# Reading a Nanobody Interface on a Cytochrome c Domain, Mutation by Mutation

The target is a cytochrome c domain-containing protein. Proteins of this family typically hold a heme group through a Cys-X-X-Cys-His motif, and this sequence contains one (CDRCH).

Target sequence: MRQIVLLSALLAGMCSGAFAQSDAKTDLYTVKDGYKVDANTMKGFRTWRAAACDRCHGANQEGMVGPSLVASLKVLTKEEFIKTVRDGRLEKGMQSFGTSQQVMDNIDHLYAYLKGRSDGAITRSKVEEIPQ

The binder is a nanobody, a single antibody domain that reads its target mainly through three loops, CDR1 to CDR3.

Starting binder sequence: QVQLVESGGGLVQAGGSLRLSCAASGAISDINAMTWFRQAPGKEREFVAAVNKDSSYKTYLPSVKGRFTISRDNAKNTVYLQMSSLKPEDTAVYYCGGAKRSGSDPYPSVYYWGQGTQVTVSS

A model of the two together, with the target as the first chain:
């Protein structure tokens, strides 16, 4: 009487691994399904849109006039990122955002969104807020 | 080395039009995006418009969208800014810029500036 064993092979570990790759949680952000983000990271996305950073960095942060932010944030520290956005780098074609209250009030959230894109945790440029 | 030279600025009444030109020379094969910026007295330089190498992508400062058109003539190595419905707040020095970007480089692009051309819009 050994017929019980047969379908245990169906449980062989197909399922769980696939969904884990879509979720991430760090001190900076929480991501579900690759495109749903916590409320603060959502403020970062709204700041990205409102400041129109895509005009120079591309809609998917791939670079155009300015460098790829997906690549740059692998090497920039948060402090270097904040300094660059605040002060600009006019000799490199980047204007200052230091007088923008919206950008400066949300700079940490902007960093979290862009860092999540650079880390690959956020898999699309357009995000949604995780439902409460 | 790349040199960018703007021309076509001047004095114009509100509602009027101007076309700015930016002629590029030197090692220009590496320039993949051309831009216009402007700077009013006492203000920081701000983005106005950009165009990529094949003109498949153009983007504008919201306050000028629908009034300004960027275009690029690669045969003449020249970028243009057609400005219409000009307003006094468009008064500034307009700078042409060019960005050399290499692939997925994480560092800022090599960037070239022109010397600027004055646009003055009287009310």
């Amino acid at each position: 009487m050994r017929q019980i064993v047969l379908l245990s092979a169906l449980l062989a570990g197909m399922c769980s691994g696939a969904f884990a790759q879509s979720d991430a949680k760090t001190d900076l952000y929480t991501v579900k399904d690759g495109y749903k983000v916590d409320a603060n990271t959502m403020k970062g996305f709204r700041t990205w849109r409102a400041a129109a950073c895509d005009r120079c960095h591309g809609a998917n942060q791939e670079g155009m006039v300015g460098p790829s932010l997906v690549a740059s944030l692998k090497v920039l520290t948060k402090e270097e990122f904040i300094k660059t956005v605040r002060d600009g780098r006019l000799e490199k074609g980047m204007q200052s955002f230091g007088t923008s209250q919206q950008v400066m009030d949300n700079i940490d959230h902007l960093y979290a969104y862009l860092k999540g894109r650079s880390d690959g945790a956020i898999t699309r440029s357009k995000v949604e807020e995780i439902p409460q | 080395q790349v040199q960018l030279v703007e021309s076509g600025g001047g004095l114009v009444q509100a509602g009027g039009s101007l076309r700015l030109s930016c002629a590029a020379s030197g090692a220009i094969s590496d320039i993949n995006a051309m831009t216009w910026f402007r700077q009013a007295p006492g203000k920081e330089r701000e983005f106005v418009a950009a165009v990529n190498k094949d003109s498949s992508y153009k983007t504008y400062l919201p306050s000028v969208k629908g009034r300004f058109t960027i275009s690029r003539d690669n045969a003449k190595n020249t970028v243009y800014l057609q400005m219409s419905s000009l307003k006094p707040e468009d008064t500034a020095v307009y700078y042409c810029g060019g960005a050399k970007r290499s692939g997925s480089d994480p560092y800022p692009s090599v960037y070239y500036w022109g010397q600027g051309t004055q646009v003055t819009v009287s009310s």

Residues are numbered sequentially along each chain shown. The target site is mostly loop. One stretch runs from Glu62 through Met64, Val65, Gly66 and Pro67 to Ser68, and another runs from Arg89 to Gly93. Arg55, Cys56 and Ala71 add short helical patches. The surface is therefore mixed: greasy at Met64 and Val65, charged at Glu62, Arg89 and Lys92, with exposed backbone in between.

Structures and outcomes here are all computed, and no experiment stands behind them. Each round tests mutations on the incumbent, the best design so far, and only a variant that scores above it replaces it.

## Round 1: Ser109Asn and Tyr111Arg

What happens when two CDR3 residues change together, Ser109Asn and Tyr111Arg?

Result: the pair is predicted to be strongly deleterious, and the incumbent stays. In the incumbent, the binder's Tyr111 lies against target Lys92 and Gly93, while Ser109 only grazes Lys92. The variant has no reliably modelled placement, so its new contacts can't be read. Losing the aromatic ring at 111 is a likely factor, though the pair can't be separated.

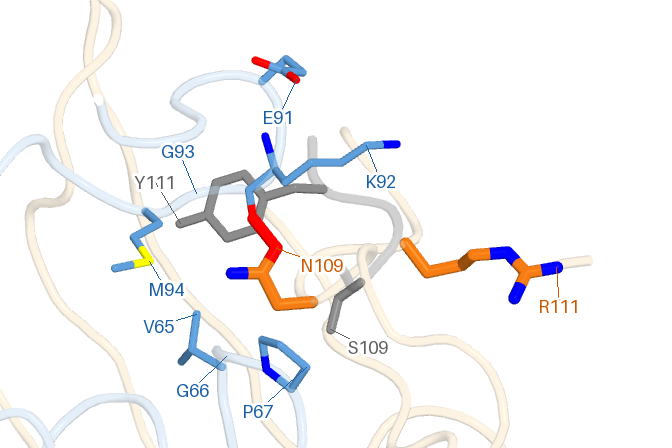
Close-up of Ser109Asn and Tyr111Arg, old side chains gray and new ones orange, near target residues (blue) including Val65, Lys92 and Gly93. Dashes in these pictures mark polar contacts in a single prediction; the text counts only contacts that most of the models share.

## Round 2: Pro108Arg and Tyr111Arg

Does Tyr111Arg fare differently beside another CDR3 mutation, Pro108Arg?

Result: no, this pair also scores far below the incumbent, which is kept. The binder's Pro108 and Tyr111 both rest on target Lys92, and the model finds no dependable pose once both are Arg. A positive charge at 108 probably sits badly beside Lys92, but the pairing hides each mutation's share.

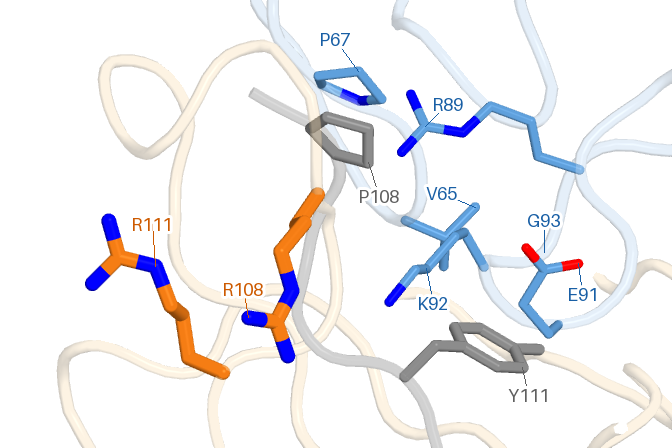
Close-up of Pro108Arg and Tyr111Arg, with target residues including Arg89, Lys92 and Gly93.

## Round 3: Asn32Leu, Tyr57Gln and Arg101Leu

Can one mutation in each loop, Asn32Leu in CDR1, Tyr57Gln in CDR2 and Arg101Leu in CDR3, be combined?

Result: the calculation strongly disfavors the trio, so nothing carries forward. All three binder residues face target Met64: Tyr57 and Arg101 press against it, with Arg101 also on Gly63, and Asn32 touches it lightly. The variant's pose is too uncertain to interpret. Gln is shorter than Tyr and Leu has no polar group, so lost reach and polarity may both matter.

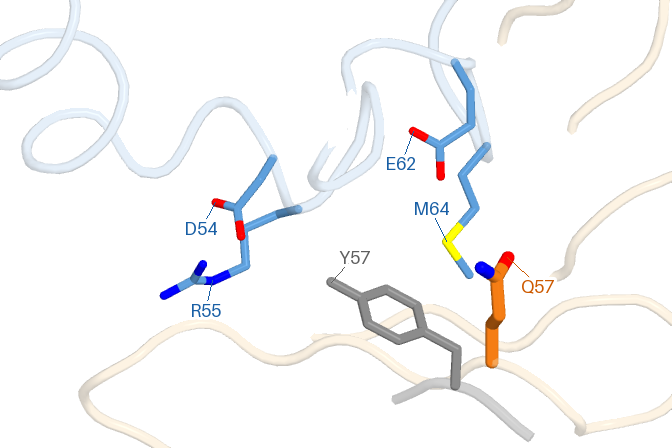
Close-up of Tyr57Gln, with target residues Asp54, Arg55, Glu62 and Met64.

## Round 4: Ala33His

What does a larger, polar side chain do in CDR1, with Ala33His as the only mutation?

Result: it is predicted to be beneficial, and His33 joins the incumbent. The binder's residue 33 sits against target Met64 and Val65 both before and after. Elsewhere, framework Glu44 gains a contact with target Ser96, while Ala99 loses most of its contact with Val65. Since the neighbors at 33 don't change, the likeliest explanation is that His offers them more surface than Ala.

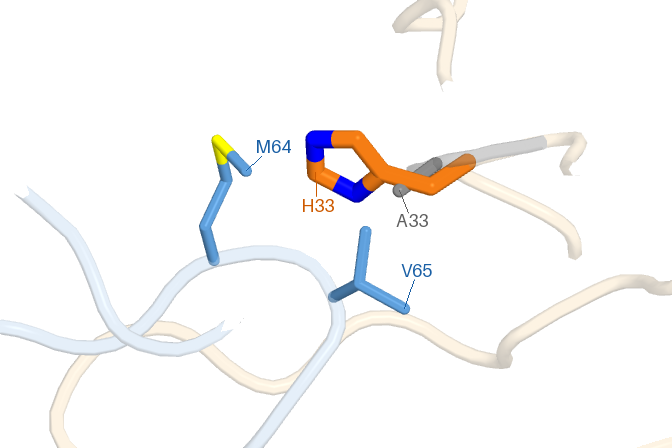
Close-up of Ala33His, with target residues Met64 and Val65.

## Round 5: Thr35Ile, Tyr57Ile and Ala99Ser

How does the new incumbent take Thr35Ile in CDR1, Tyr57Ile in CDR2 and Ala99Ser in CDR3?

Result: the combination is predicted to bind much more weakly, and the incumbent holds. The binder's Thr35 rests on target Val65, Ala99 only skims that residue, and Tyr57 covers Met64. No trustworthy pose emerges for the variant. Ile is shorter than Tyr, so reach toward Met64 may be lost at 57, but the trio doesn't reveal which change costs most.

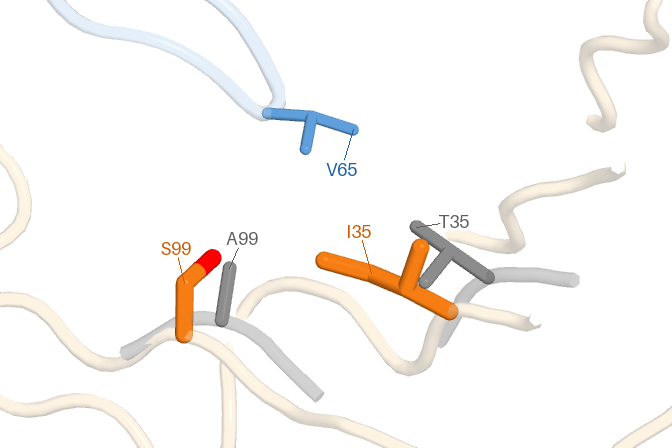
Close-up of Thr35Ile and Ala99Ser, with target residue Val65.

## Round 6: Pro106Ser and Tyr107Glu

Can the tip of CDR3 become more polar through Pro106Ser and Tyr107Glu?

Result: the pair is favored by the calculation, and both mutations are carried forward. Their own contacts hardly change. Binder residue 106 still lies on target Ala71 and keeps its backbone hydrogen bond to Ser72, and residue 107 still only grazes Pro67. Nearby, the side chain of Ser109 gains a hydrogen bond to the backbone of Val65, while Tyr60 loses a backbone hydrogen bond to Arg55. The Ser109 bond may contribute, but the contacts don't settle it.

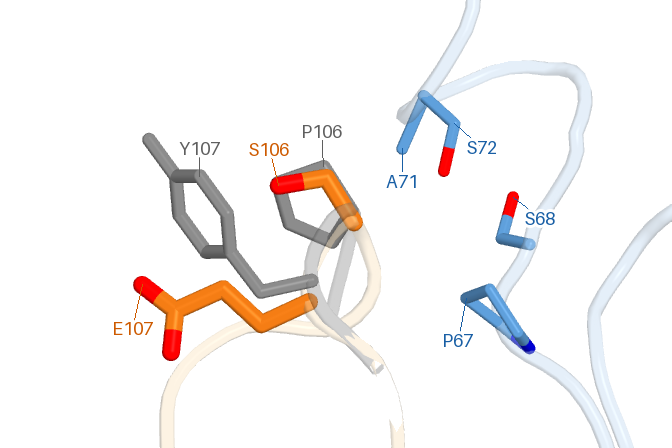
Close-up of Pro106Ser and Tyr107Glu, with target residues Pro67, Ser68, Ala71 and Ser72.

## Round 7: Ser106Phe

What if the recently introduced CDR3 serine becomes a large aromatic residue, Ser106Phe?

Result: this single mutation scores far below the incumbent and is dropped. The binder's Ser106 sits against target Ala71, with its backbone bonded to Ser72. With Phe the modelled pose is no longer dependable. Phe is much bulkier than Ser, and this spot may simply lack room for it.

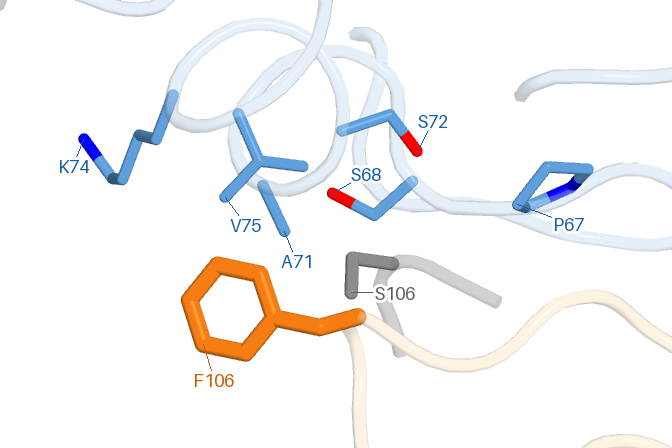
Close-up of Ser106Phe, with target residues including Pro67, Ala71, Ser72 and Val75.

## Round 8: Lys58Thr and Tyr111Phe

Does position 111 need its hydroxyl group? Tyr111Phe in CDR3 removes it, alongside Lys58Thr in CDR2.

Result: the pair is predicted to be beneficial, and both mutations enter the incumbent. The binder's Phe111 keeps the place of Tyr111 against target Lys92 and Gly93, so the hydroxyl appears dispensable. Residue 58 has no lasting target contact before or after. The contacts therefore don't explain the gain, and neither mutation can claim it.

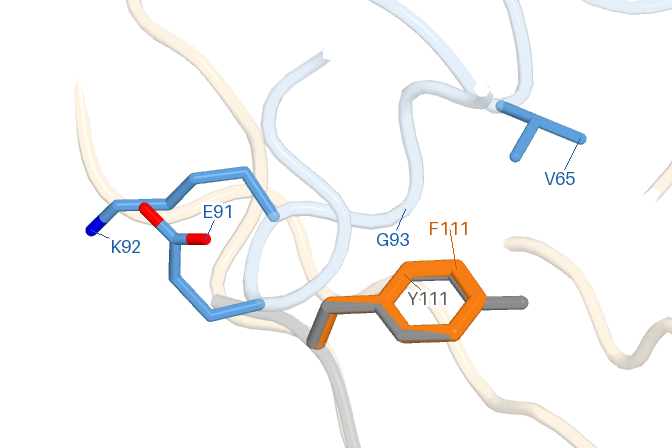
Close-up of Tyr111Phe, with target residues Val65, Glu91, Lys92 and Gly93.

## Round 9: Ser109Asp

Is a negative charge welcome in CDR3 near target Lys92, with Ser109Asp tested alone?

Result: the mutation is strongly disfavored, and Ser109 remains. The serine's side chain hydrogen-bonds to the backbone of target Val65; Asp109 loses that bond and only brushes Lys92. Three other contacts vanish too: Thr59 with Met64, Pro62 with Ala52, and a backbone hydrogen bond between the binder's Asp105 and target Ser68. Opposite charge alone evidently doesn't offset these losses in the model.

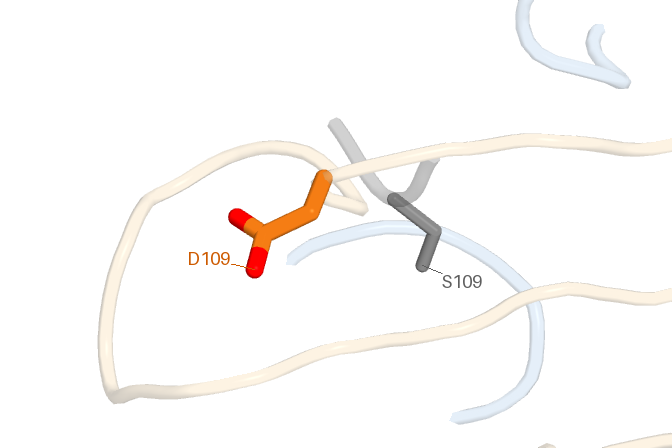
Close-up of Ser109Asp, with the old binder laid onto the new pose and no target residue close enough to be drawn.

## Round 10: His33Ala and Phe111Glu

What follows from returning CDR1 to alanine with His33Ala while placing a negative charge in CDR3 with Phe111Glu?

Result: the pair scores far below the incumbent, which is unchanged. The binder's His33 touches target Met64 and Val65, and its side chain now also hydrogen-bonds to the backbone of Met64. Phe111 covers Lys92 and Gly93. The variant's placement can't be trusted. Ala can't supply that side-chain bond and Glu has no ring, so either loss could contribute.

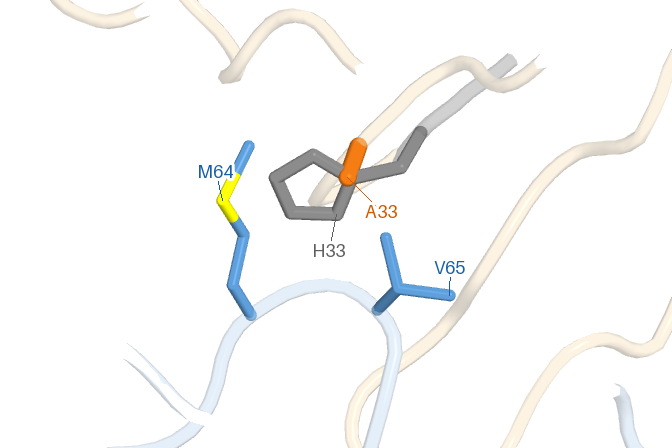
Close-up of His33Ala, with target residues Met64 and Val65.

## Round 11: Tyr57Arg, Arg101His and Glu107Asp

How do three polar changes work together: Tyr57Arg in CDR2, with Arg101His and Glu107Asp in CDR3?

Result: the trio is predicted to bind more tightly, and all three mutations are carried forward. The binder's Arg57 stays on target Met64 and adds a salt bridge with Glu62. His101 replaces loose contacts with side-chain hydrogen bonds to the backbone of Met64 and Val65, and Asp107 forms a salt bridge with Arg89. Thr59 also gains a side-chain hydrogen bond to the backbone of Arg55, Asp105 settles on Ala71, and Pro108 trades its packing on Lys92 for a backbone hydrogen bond to it. Ser106, in turn, loses its contacts with Ala71 and Ser72. Matching opposite charges is a plausible source of the gain, shared among the three.

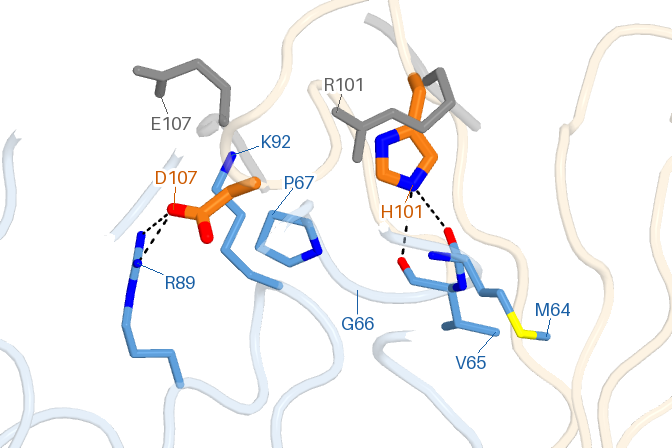
Close-up of Arg101His and Glu107Asp, with target residues including Met64, Val65, Arg89 and Lys92.

## Round 12: Ala99Tyr and Asp107Lys

Can CDR3 take a large ring at Ala99Tyr and a reversed charge at Asp107Lys?

Result: the calculation strongly disfavors the pair, and the incumbent stays. The binder's Ala99 makes only slight contact with target Val65, while Asp107 holds its salt bridge with Arg89. The variant yields no pose worth reading. Lys would set a positive charge near Arg89, a likely problem, though the bulk of Tyr99 may matter as well.

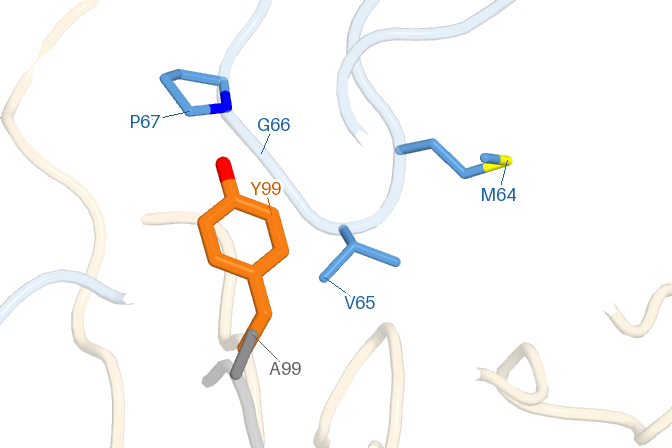
Close-up of Ala99Tyr, with target residues Met64, Val65, Gly66 and Pro67.

## Round 13: Asp105Ser, Asp107Tyr and Phe111Ala

What if CDR3 gives up two acids and a ring at once, through Asp105Ser, Asp107Tyr and Phe111Ala?

Result: the trio is predicted to be highly deleterious, and none of it is kept. In the incumbent, the binder's Asp105 lies on target Ala71, Asp107 pairs with Arg89, and Phe111 covers Lys92 and Gly93. The model can't place the variant reliably. Tyr107 can't form the salt bridge and Ala111 has no ring, so both are suspects, with no way to apportion the damage.

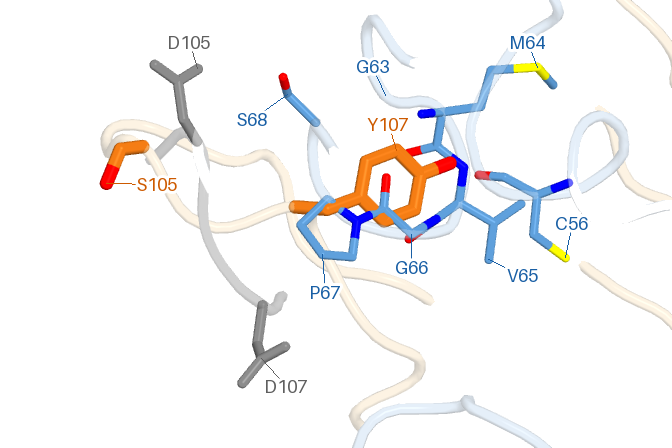
Close-up of Asp107Tyr and Asp105Ser, with the variant laid onto the earlier design's pose, near target residues including Met64, Val65, Pro67 and Ser68.

## Round 14: Thr35Phe and His101Gln

Will the interface accept a large ring in CDR1, Thr35Phe, together with a different polar residue in CDR3, His101Gln?

Result: the pair scores far below the incumbent and is rejected. The binder's Thr35 rests on target Val65, and the His101 side chain hydrogen-bonds to the backbone of Met64 and Val65. Those contacts can't be followed into the variant, whose pose is unreliable. Gln can also form hydrogen bonds, so polarity alone doesn't account for the result; the added bulk at 35 may.

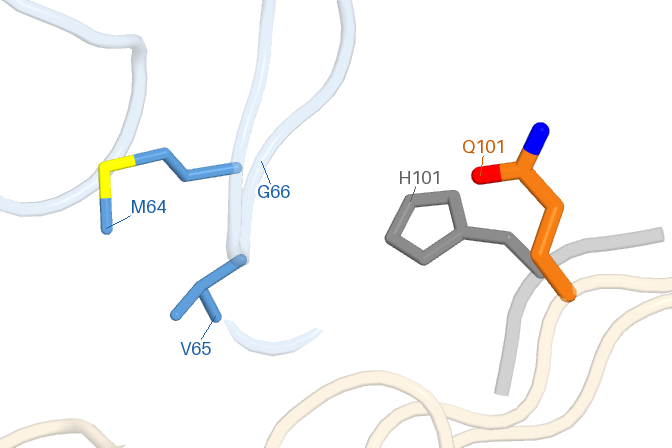
Close-up of His101Gln, with the variant laid onto the earlier design's pose, near target residues Met64, Val65 and Gly66.

## Round 15: Ser106Arg and Ser109Leu

Can two small CDR3 serines be traded for longer side chains, Ser106Arg and Ser109Leu?

Result: the pair is predicted to be deleterious, by a clear but less drastic margin, and the incumbent remains. New contacts do appear. The binder's Arg106 forms a salt bridge with target Glu80 and a side-chain hydrogen bond to the backbone of Val75; Leu109 lies on Gly66 and Pro67, with a backbone hydrogen bond to Lys92; Asp107 pairs with Lys92. But His101 loses its hydrogen bonds to Met64 and Val65, and Pro62 leaves Ala52. Those losses may outweigh the gains.

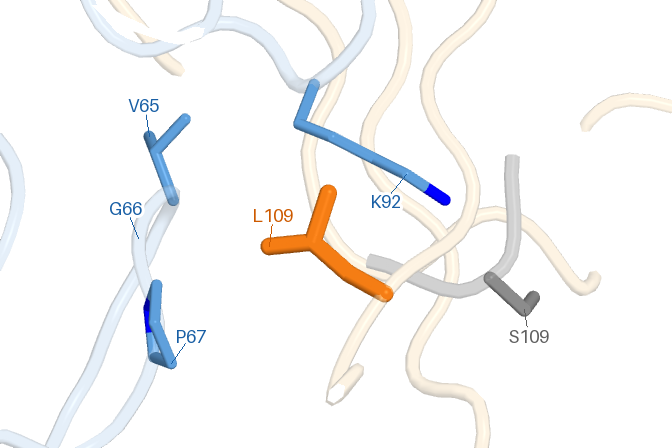
Close-up of Ser109Leu, with target residues Val65, Gly66, Pro67 and Lys92.

## Round 16: Phe111Ser

What does the ring at 111 contribute by itself, when CDR3 changes only by Phe111Ser?

Result: the mutation is predicted to be severely deleterious, and Phe111 stays. The binder's Phe111 covers target Lys92 and Gly93, and without it the model offers no credible pose. Ser is small and has no ring, so the loss of aromatic surface is the simplest explanation.

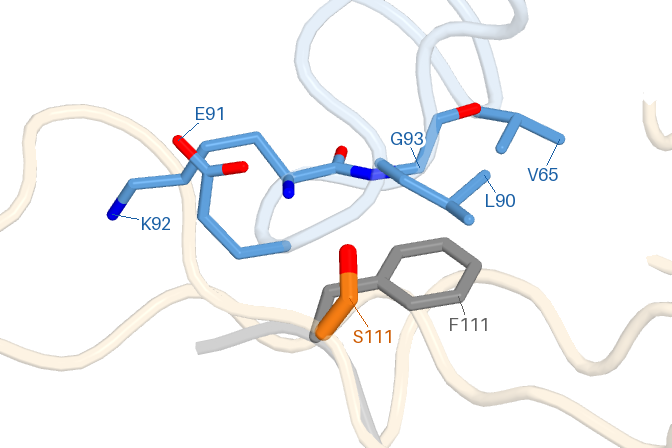
Close-up of Phe111Ser, with the variant laid onto the earlier design's pose, near target residues including Leu90, Lys92 and Gly93.

## The design that comes out on top

The overall best is the incumbent from Round 11. It differs from the start by Ala33His, Tyr57Arg, Lys58Thr, Arg101His, Pro106Ser, Tyr107Asp and Tyr111Phe, and it is predicted to score far above it.

Final binder sequence: QVQLVESGGGLVQAGGSLRLSCAASGAISDINHMTWFRQAPGKEREFVAAVNKDSSRTTYLPSVKGRFTISRDNAKNTVYLQMSSLKPEDTAVYYCGGAKHSGSDSDPSVFYWGQGTQVTVSS

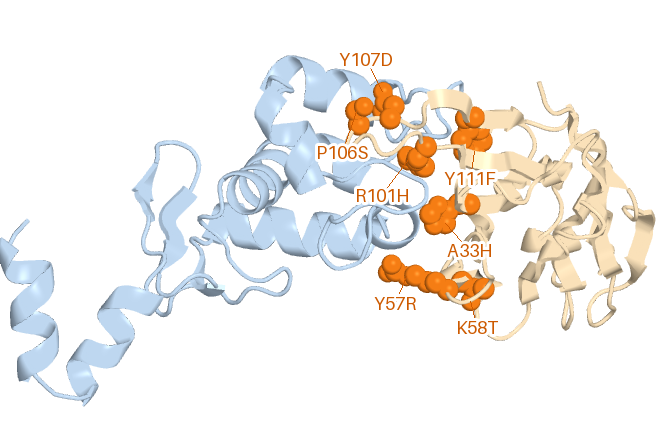
The whole final complex, target pale blue and binder pale orange, with the side chains that differ from the start as orange spheres.

## What this target wants from a binder

The predictions favor an aromatic residue at binder position 111, over target Lys92 and Gly93. Tyr and Phe both serve, while Arg, Glu, Ala and Ser all coincide with large losses, and Ser does so alone. At 33, His is favored over Ala beside Met64 and Val65, again as a single mutation.

Charge matching looks useful but is less certain, because those mutations came in groups. Arg57 suits Glu62, an acid at 107 suits Arg89, and His101 reaches the backbone of Met64 and Val65. Gln or Ile at 57, Leu or Gln at 101, and Lys or Tyr at 107 all appear only in disfavored combinations.

Small residues seem best where CDR3 runs close to the target. Phe at 106 and Asp at 109 are each strongly disfavored alone, and new contacts from Arg106 and Leu109 don't rescue that pair. Thr35 and Ala99 are also best left alone for now, though their replacements were never tested singly.

The framework contacts, Arg45 and Trp113 on Leu90 and Phe47 on Arg55 and Cys56, persist from start to finish but were never mutated, so their importance is presumed. The broader lesson is to keep the ring at 111, match the charges around it, and avoid bulk that could disturb the contacts at Met64 and Val65.